# Side-chain replacements in an antibody Fv against a NAC domain protein

The target is a NAC domain-containing protein from a flowering plant (Magnoliopsida), and the binder is an antibody Fv.

Target sequence: MEGLPPGFRFFPTEEELVSFYLRNKLEATREALLGQIQRVISVLDIYEFDPWDLPQFAADLCHADPEQWFFFIPMQDSEYHGGRPRRLTTTGYWKATGSPGFVYSSNRIIGLKRTMVFYTGRTPNGMKTEWKMNEYKAIEGAASSPQEIPVAPRHEFSVCRVYKKTKTLRSFDRRPM

Starting Fv: VH: EVKLHQSGAELVNPGASVKISCKAPGYNLTVSLVEWVKQRPGHGLEWIGEILILANLINYNEKFKDKATFTADTSSNTAYMQLSSLTSDDSAVYYCAKARVFYWGQGTTVTVSS VL: DIELTQSPSSMYASLGERVTITCKASQDIRGALNWFQQKPGKSPKTLIYHADYLDDGVPSRFSGSGSGQDYSLIISSLEFEDMGIYYCLQFYKKPFTFGGGTKLELK

A model of the two together, with the target as the first chain:
């Protein structure tokens, strides 16, 4: 398959990212569907790269998108020391901002969201860049409130949207909130 | 912990070629950079280059561009480095590494006879 | 290419001594520097990554510091098992380059 038709771009909602794309990646039972999903979301150890290098590794149908790029992130080190920083790149680091958010479907919580900002340099003297990422993890089933969320979300893969914050909103390319 | 496994030692004649393999059981090499490094006594450590198998992205150190060739077999999750036209200067220990030379293989000794 | 100059090239030290090994880059490498230890017959082992982050399982007597062009590896109290060769590596700009090494021997 060549690229998307003119006037079309891959622009899923957070609900679609978690409930369809990430869920199917985690279940891994439908090979043909996974092949199609990976045409829009590639698998990559993204922390091996500075964010400005990531667009070239976006999936085939999305690699020309000028604003956003999607990746499945494999669990970095399952035998590991959970406190070890893994969000260091060649020239900088990703830092979580704010409290974790939730992803909803039909007023039920289906996933967790973390927003990160890329800084060049070293902590604490890093310089904030315009590069941002939303990382999503799925939970088992769904929950009516934060207190019902399982102790541990699914860790085998997360999905992220890497983007560059812009000063001007592009109305033609944005889905309504 | 990531563990990189390399093929065994090689004793080869001048002018021949050798192919070194690198595997990481339980870890998908195709979605991360694989680095190659040469170590020779008196010459220290030298970065040969890197490959990202998924993107078929290859960066050679210019010094090794005509000596080393990187390939991979995605179905077996294996990266390869071939060294060609071997001379005594190519006698060394060769490492594969990952994550910008953070995780190291055990090394492969290549000895080019007389 | 970015040149890394390690100092000293070799040294003798006593058990319990504080040891400092330096690595000077020919240009600013923005902390993109790893330190390795290599024992005879073994592959290198990462001690410090990104100039000053201690790798898991490495004893706390090891530390790294520095920025810009000037970096140091410090062993606060030398132990017998610390004998070996130490290398720095910059991964800021390709080709990645290593320091010449520092051989640490017991006095």
């Amino acid at each position: 398959m060549e690229g998307l038709p003119p006037g079309f771009r891959f622009f899923p909602t957070e609900e679609e990212l978690v409930s369809f794309y990430l869920r199917n990646k985690l279940e891994a039972t439908r090979e043909a569907l996974l092949g199609q999903i990976q045409r829009v979301i590639s698998v990559l150890d993204i922390y091996e790269f500075d964010p400005w290098d990531l667009p070239q590794f976006a999936a085939d149908l999305c690699h020309a998108d000028p604003e956003q790029w999607f990746f499945f992130i494999p669990m970095q080190d399952s035998e590991y020391h959970g406190g070890r920083p893994r969000r260091l790149t060649t020239t900088g680091y990703w830092k979580a901002t704010g409290s974790p958010g939730f992803v909803y479907s039909s007023n039920r919580i289906i996933g967790l969201k973390r927003t990160m900002v890329f800084y060049t340099g070293r902590t604490p003297n890093g310089m904030k860049t315009e590069w941002k990422m939303n990382e999503y993890k799925a939970i088992e089933g769904a929950a009516s409130s934060p207190q019902e969320i399982p102790v541990a979300p699914r860790h085998e893969f997360s999905v992220c949207r890497v983007y560059k914050k812009t000063k001007t909103l592009r109305s033609f390319d944005r889905r309504p909130m | 912990e990531v563990k990189l496994h390399q093929s065994g030692a090689e004793l080869v004649n001048p002018g021949a070629s050798v192919k070194i393999s690198c595997k990481a059981p339980g870890y998908n090499l195709t979605v991360s950079l694989v680095e190659w490094v040469k170590q020779r006594p008196g010459h220290g450590l030298e970065w040969i280059g890197e490959i990202l198998i998924l993107a078929n992205l290859i960066n050679y150190n210019e010094k090794f561009k005509d000596k080393a060739t990187f390939t991979a077999d995605t179905s077996s999750n294996t990266a390869y480095m071939q060294l060609s036209s071997l001379t005594s200067d190519d006698s060394a220990v060769y490492y594969c590494a990952k994550a910008r030379v953070f995780y190291w293989g055990q090394g492969t000794t290549v000895t080019v006879s007389s | 290419d970015i040149e890394l100059t390690q100092s000293p090239s070799s040294m003798y030290a006593s058990l319990g001594e504080r040891v400092t090994i330096t690595c000077k880059a020919s240009q600013d490498i923005r902390g993109a520097l790893n330190w390795f230890q290599q024992k005879p017959g073994k592959s290198p082992k990462t001690l410090i990554y990104h100039a000053d982050y201690l790798d898991d399982g490495v004893p706390s007597r090891f530390s790294g510091s520095g920025s810009g062009q000037d970096y140091s590896l410090i062993i606060s109290s030398l132990e017998f098992e610390d004998m070996g060769i130490y290398y720095c590596l910059q991964f800021y700009k390709k080709p990645f380059t290593f320091g010449g090494g520092t051989k640490l021997e017991l006095k």

Heavy-chain residues carry the prefix H: and light-chain residues L:, while target residues have no prefix. Numbering runs sequentially along each chain rather than by an antibody scheme. Every structure and every verdict on binding here comes from prediction, not measurement.

## The site

In the starting model, the heavy chain covers a hydrophobic patch formed by Val43, Leu44, Phe49 and Phe57. Beside it lie two acidic residues, Asp45 and Glu48, both paired with H:Lys98. The light chain rests on the loop from Leu88 to Thr91 and reaches Arg122 through a salt bridge from L:Asp52.

Each mutant is built on, and compared with, the best design so far, called the template.

## H:L57Q

Glutamine replaces a leucine in CDR-H2, and the mutant ranks about level with the template. Both side chains lie against Phe57. The methylene groups of glutamine may provide enough nonpolar surface for this ring, so a fully hydrophobic residue seems unnecessary. The template keeps leucine.

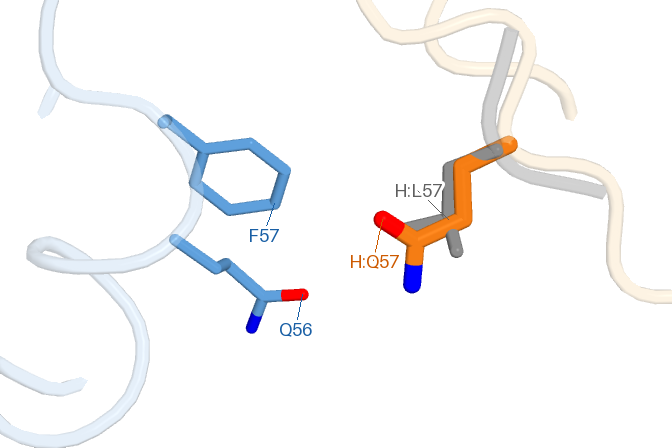
H:L57Q beside Gln56 and Phe57, with the old side chain in gray, the new one in orange and target residues in blue. Each close-up shows one of several predicted models, with close polar atoms joined by dashes; only those that persist from model to model count as bonds in the text.

## H:R100H + L:A32Y

Histidine in CDR-H3 together with tyrosine in CDR-L1 is expected to reduce affinity sharply. In the template, H:Arg100 lies against Glu48 and Thr90, hydrogen bonding to Thr90 and to the Glu48 backbone. L:Ala32 only grazes Thr90.

The mutant cannot be placed reliably on the target, so its contacts are unknown. Histidine may be too short to make arginine's bonds, or tyrosine may crowd a space that suits alanine. The two effects cannot be separated, and neither replacement is kept.

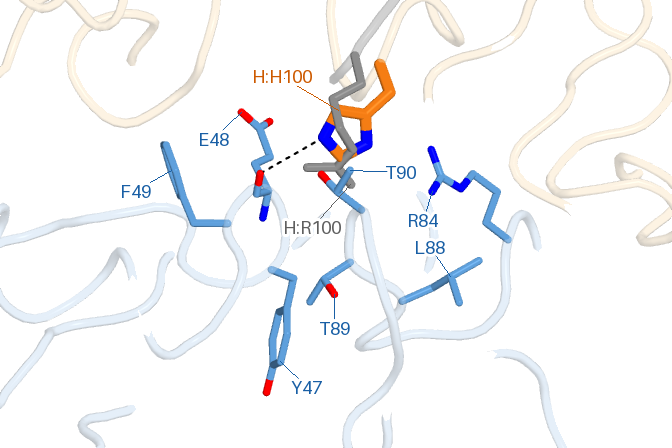
H:R100H, with target residues including Glu48, Phe49 and Thr90.

## H:A99G + H:Y103R

With these two CDR-H3 replacements, the Fv ranks better. H:Tyr103 makes only glancing contact with Asp77 and Arg84, whereas the new arginine forms a salt bridge with Asp77. Position H:99 stays at the margin of Glu48 as either alanine or glycine.

There are losses too: H:Arg100 gives up its bond to the Glu48 backbone and its packing against Thr90, and L:Tyr49 comes off Leu88. The new charge pair plausibly outweighs them, although glycine may also help by loosening the loop. This mutant becomes the template.

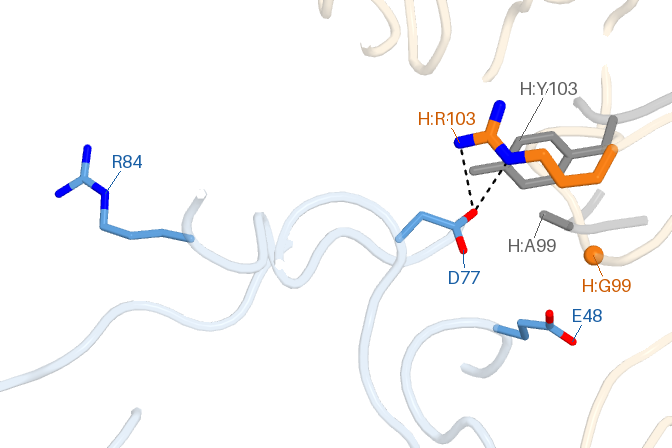
H:A99G and H:Y103R, shown with Glu48, Asp77 and Arg84.

## H:L52Y + L:H50Y

Placing tyrosine in both CDR-H2 and CDR-L2 makes the Fv far less likely to bind, by the model. H:Leu52 normally nestles among Leu44, Phe49 and Phe57. L:His50 rests on Leu88, hydrogen bonds to the Thr89 backbone, and uses its own backbone to bond to Arg122.

No dependable arrangement of the complex emerges for the mutant. Both positions are already closely fitted, so a larger ring could clash at either one. The template is unchanged.

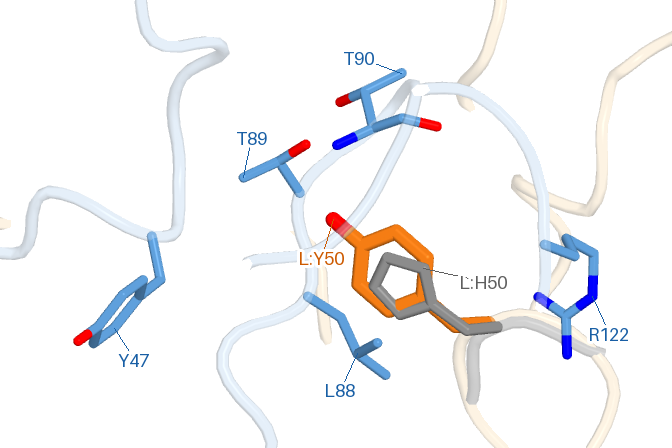
L:H50Y laid onto the template's pose, with Tyr47, Leu88, Thr89, Thr90 and Arg122.

## H:L33K

Lysine at this CDR-H1 position ranks far worse than leucine. The leucine side chain contacts Glu48 and Phe49, while its backbone hydrogen bonds to Glu48. Lysine retains only the Phe49 contact, and a new bond from the L:Leu54 backbone to Arg86 evidently does not compensate.

A positive charge near a glutamate looks attractive, but no salt bridge forms. Leucine's compact nonpolar shape probably helps seat Glu48 against the binder's backbone. Leucine stays.

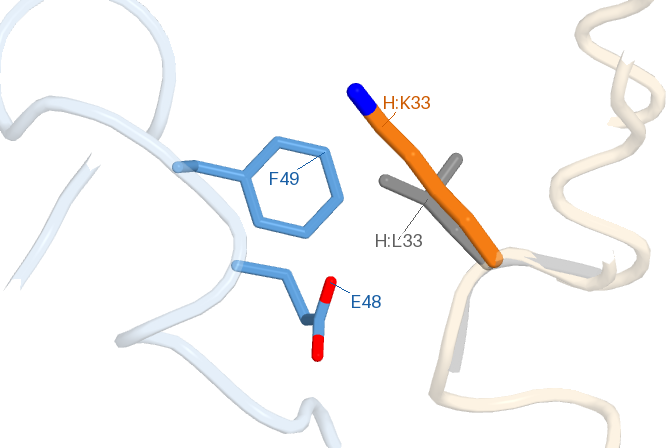
H:L33K next to Glu48 and Phe49.

## H:R103L

Exchanging the CDR-H3 arginine for leucine is expected to reduce affinity. The salt bridge to Asp77 disappears, and the shorter, uncharged side chain hardly reaches that residue. Because H:Gly99 is present in both designs, this comparison supports a contribution from the arginine itself, though it leaves the value of the glycine open. The template retains arginine.

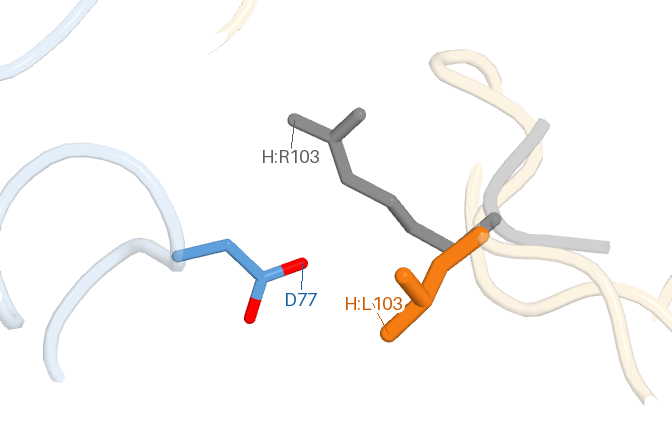
H:R103L, shown with Asp77.

## H:L54K

A lysine in place of this CDR-H2 leucine is expected to enhance affinity. Leucine merely skims Ser42, Val43 and Leu44. Lysine hydrogen bonds to Ser42 and to the backbone of Val43, and elsewhere L:Tyr49 regains its contact with Leu88.

The rim of a hydrophobic patch can offer polar partners, including the backbone carbonyls of nonpolar residues. A long side chain ending in a hydrogen-bond donor appears well suited to reach them. The replacement joins the template.

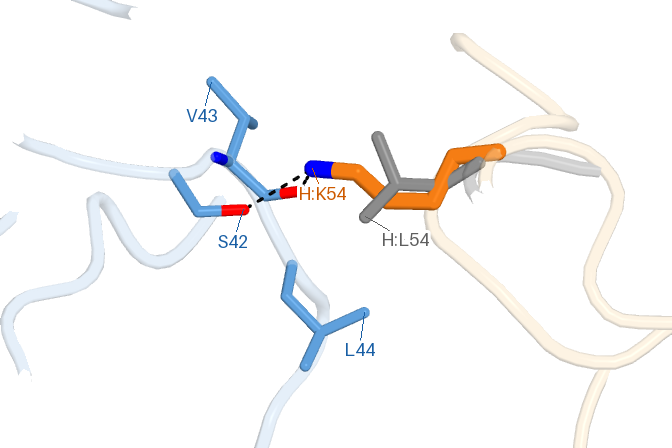
H:L54K alongside Ser42, Val43 and Leu44.

## H:L33F + L:H50T

This mutant enlarges a CDR-H1 residue and shrinks one in CDR-L2, and it ranks far worse. H:Phe33 preserves the backbone bond to Glu48 and the contact with Phe49, but no longer packs against Glu48.

In the template, L:His50 lies across Leu88, Thr89 and Thr90 and makes its bonds to the Thr89 backbone and Arg122. Threonine keeps just a faint contact with Leu88, and H:Arg100 also loses its bond to Thr90. A loosened hold on this target loop is a likely cause, but the phenylalanine may share the blame. Both replacements are dropped.

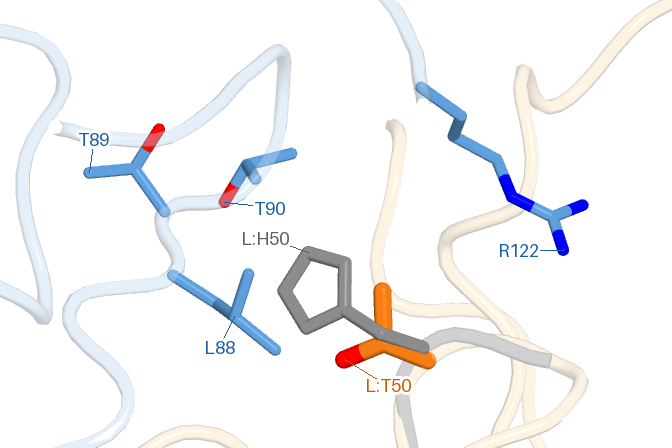
L:H50T with Leu88, Thr89, Thr90 and Arg122.

## H:L33K with H:Lys54 present

The CDR-H1 lysine returns on the current template, and the Fv is less likely to bind, by the model. Again Phe49 remains in contact, while the packing and backbone bond to Glu48 vanish. This time H:Ser32 gains a hydrogen bond to Asp45 and L:Asp56 settles against Ser78, which may explain why the penalty is milder than before. Leucine is preferred in both backgrounds and is retained.

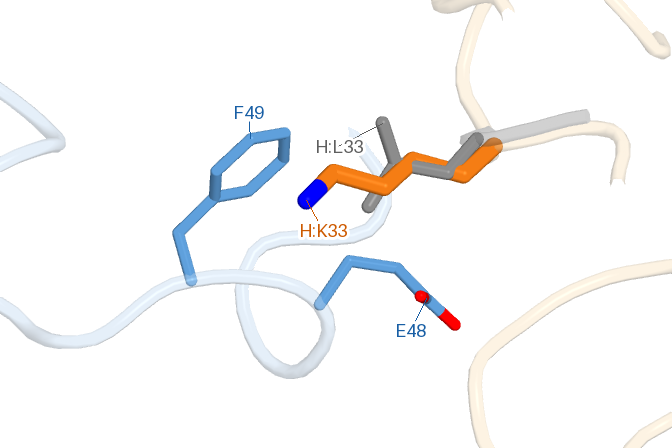
H:L33K, drawn with Glu48 and Phe49.

## H:S32H + L:D55Y

Histidine in CDR-H1 and tyrosine in CDR-L2 leave predicted affinity essentially unchanged. H:Ser32 sits at the fringe of Asp45 and Glu48, whereas histidine presses against Asp45 and hydrogen bonds to it. Position L:55 trades a marginal contact with Arg86 for an equally marginal one with Asp77.

The contacts do not explain why the added bond brings no benefit. In general, a polar contact must repay the cost of displacing water from both partners. Neither replacement is carried forward.

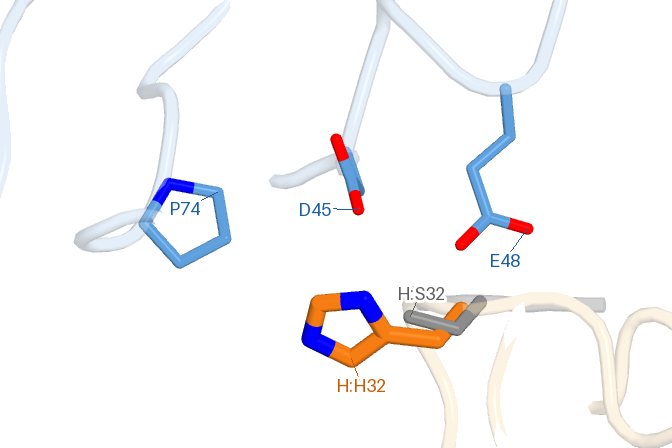
H:S32H near Asp45, Glu48 and Pro74.

## H:Y27L + L:D55Y

Paired with a leucine in CDR-H1, the same CDR-L2 tyrosine gives a mutant that ranks about the same as the template. H:Tyr27 hydrogen bonds to Asp45 in the starting design, but by now it only brushes Asp45 and Pro74. Leucine is similarly peripheral near Tyr80, as is L:Tyr55 near Asp77.

Elsewhere, H:Ser32 gains a bond to Asp45, while L:Tyr49 leaves Leu88 and L:His50 loses its bond to the Thr89 backbone. These shifts may roughly cancel. The template stands.

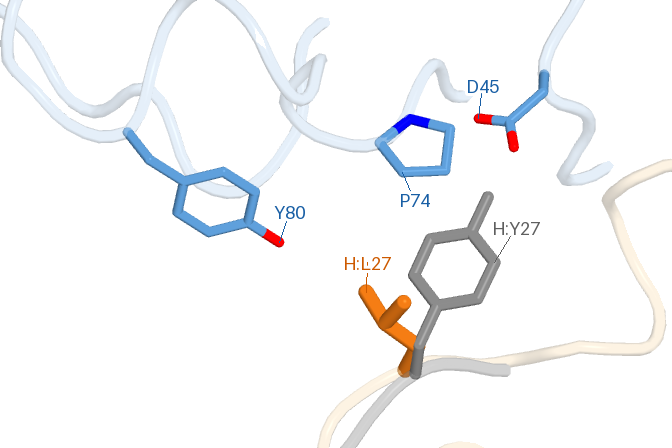
H:Y27L with Asp45, Pro74 and Tyr80.

## H:K54V

Valine in place of the CDR-H2 lysine ranks worse. The hydrogen bonds to Ser42 and the Val43 backbone are lost, leaving scant contact with Val43 and Leu44. Valine and leucine both fall behind lysine here, which suggests that the position rewards reach and a polar tip more than hydrophobic surface. Lysine is kept.

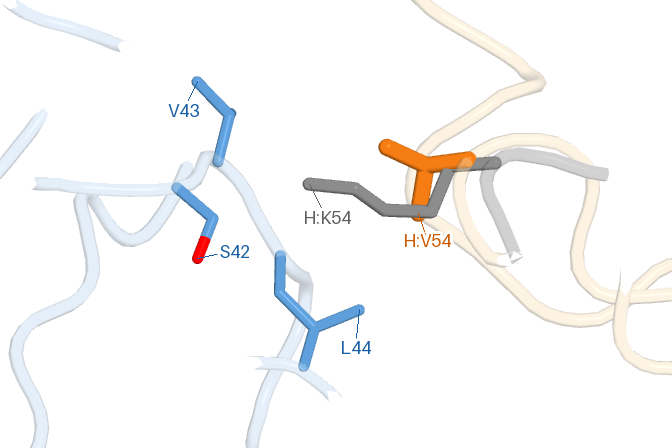
H:K54V beside Ser42, Val43 and Leu44.

## L:Y53H + L:Y92W

Two tyrosines give way to histidine in CDR-L2 and tryptophan in CDR-L3, and the Fv is more likely to bind, by the model. In the template, L:Tyr92 scarcely meets Thr90, but the broader indole lies against both Thr90 and Thr91. L:His53 keeps tyrosine's contact with Leu88 and gives up the one with Arg86. The backbone bond to Arg122 passes from L:His50 to L:Gly66.

Fuller coverage of the threonines is a reasonable explanation, although neither replacement is tested alone. Both enter the template.

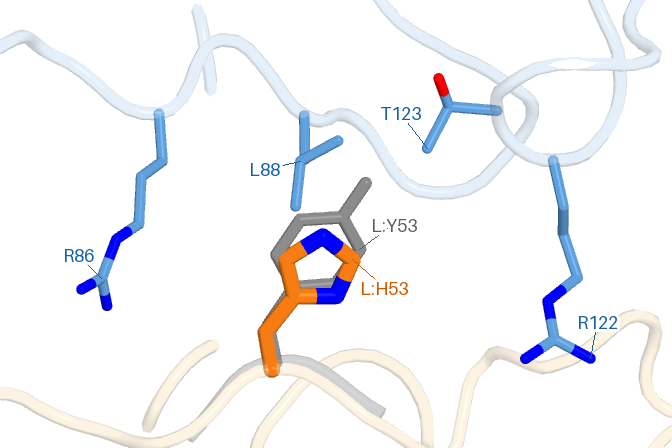
L:Y53H, shown with Arg86, Leu88, Arg122 and Thr123.

## H:Y27I + L:F91Y

Little change in affinity is expected from isoleucine in CDR-H1 combined with tyrosine in CDR-L3. Like leucine before it, H:Ile27 swaps slight contacts with Asp45 and Pro74 for a slight one with Tyr80. L:Tyr91 rests on Thr90 just as phenylalanine does, with no bond from its hydroxyl to the target.

H:Val2 gains contact with Asp77 and H:Val101 with Arg86, while L:Tyr49 loses a hydrogen bond to Arg86, perhaps an even trade. The replacements are not adopted.

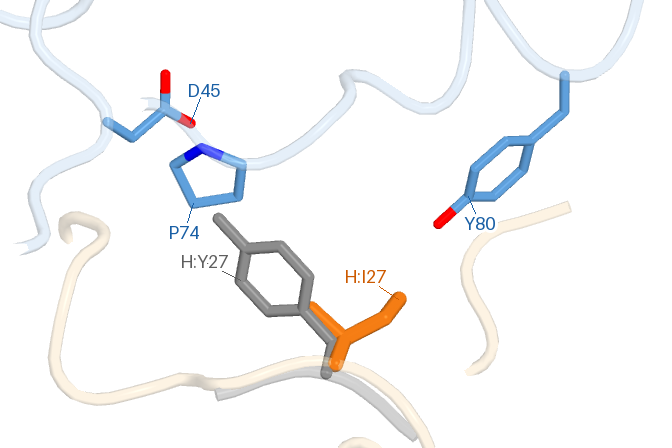
H:Y27I near Asp45, Pro74 and Tyr80.

## The resulting design

The best design carries H:L54K + H:A99G + H:Y103R + L:Y53H + L:Y92W. It ranks far better than the starting Fv, and its interface is predicted with confidence.

Final Fv: VH: EVKLHQSGAELVNPGASVKISCKAPGYNLTVSLVEWVKQRPGHGLEWIGEILIKANLINYNEKFKDKATFTADTSSNTAYMQLSSLTSDDSAVYYCAKGRVFRWGQGTTVTVSS VL: DIELTQSPSSMYASLGERVTITCKASQDIRGALNWFQQKPGKSPKTLIYHADHLDDGVPSRFSGSGSGQDYSLIISSLEFEDMGIYYCLQFWKKPFTFGGGTKLELK

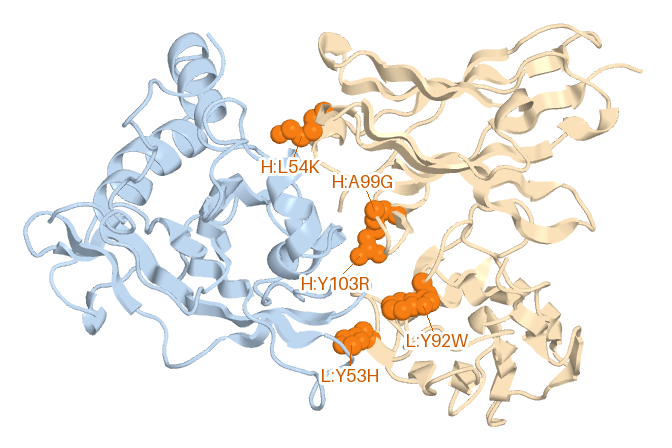
The final complex, with the target in pale blue, the binder in pale orange and side chains that differ from the start as orange spheres.

## What this target wants from a binder

The predictions favor modestly sized aliphatic residues over the hydrophobic patch: H:Val31 on Val43 and Leu44, H:Leu33 on Phe49 and neighboring Glu48, and H:Leu52 among Leu44, Phe49 and Phe57. Around the patch they favor long, basic side chains that each have a definite partner. H:Lys54 reaches Ser42 and the Val43 backbone, H:Lys98 pairs with Asp45, H:Arg100 bonds to Thr90, and H:Arg103 pairs with Asp77.

Along the target loop from Arg86 to Thr91, the preferred design uses rings. L:Tyr49, L:His50 and L:His53 gather around Leu88, while L:Phe91 and L:Trp92 together cover Thr90 and Thr91. Acidic L:Asp52 and L:Asp56 complement Arg122 and Arg86, respectively. Positions H:27, H:32, H:57, L:55 and L:91 tolerate the replacements tried, without predicted gain.

The predictions disfavor lysine at H:33 and shorter nonpolar residues at H:54 or H:103. They also argue for caution in shortening H:Arg100, replacing L:His50, or putting large aromatic rings at H:33, H:52 or L:32, although that evidence comes only from paired replacements.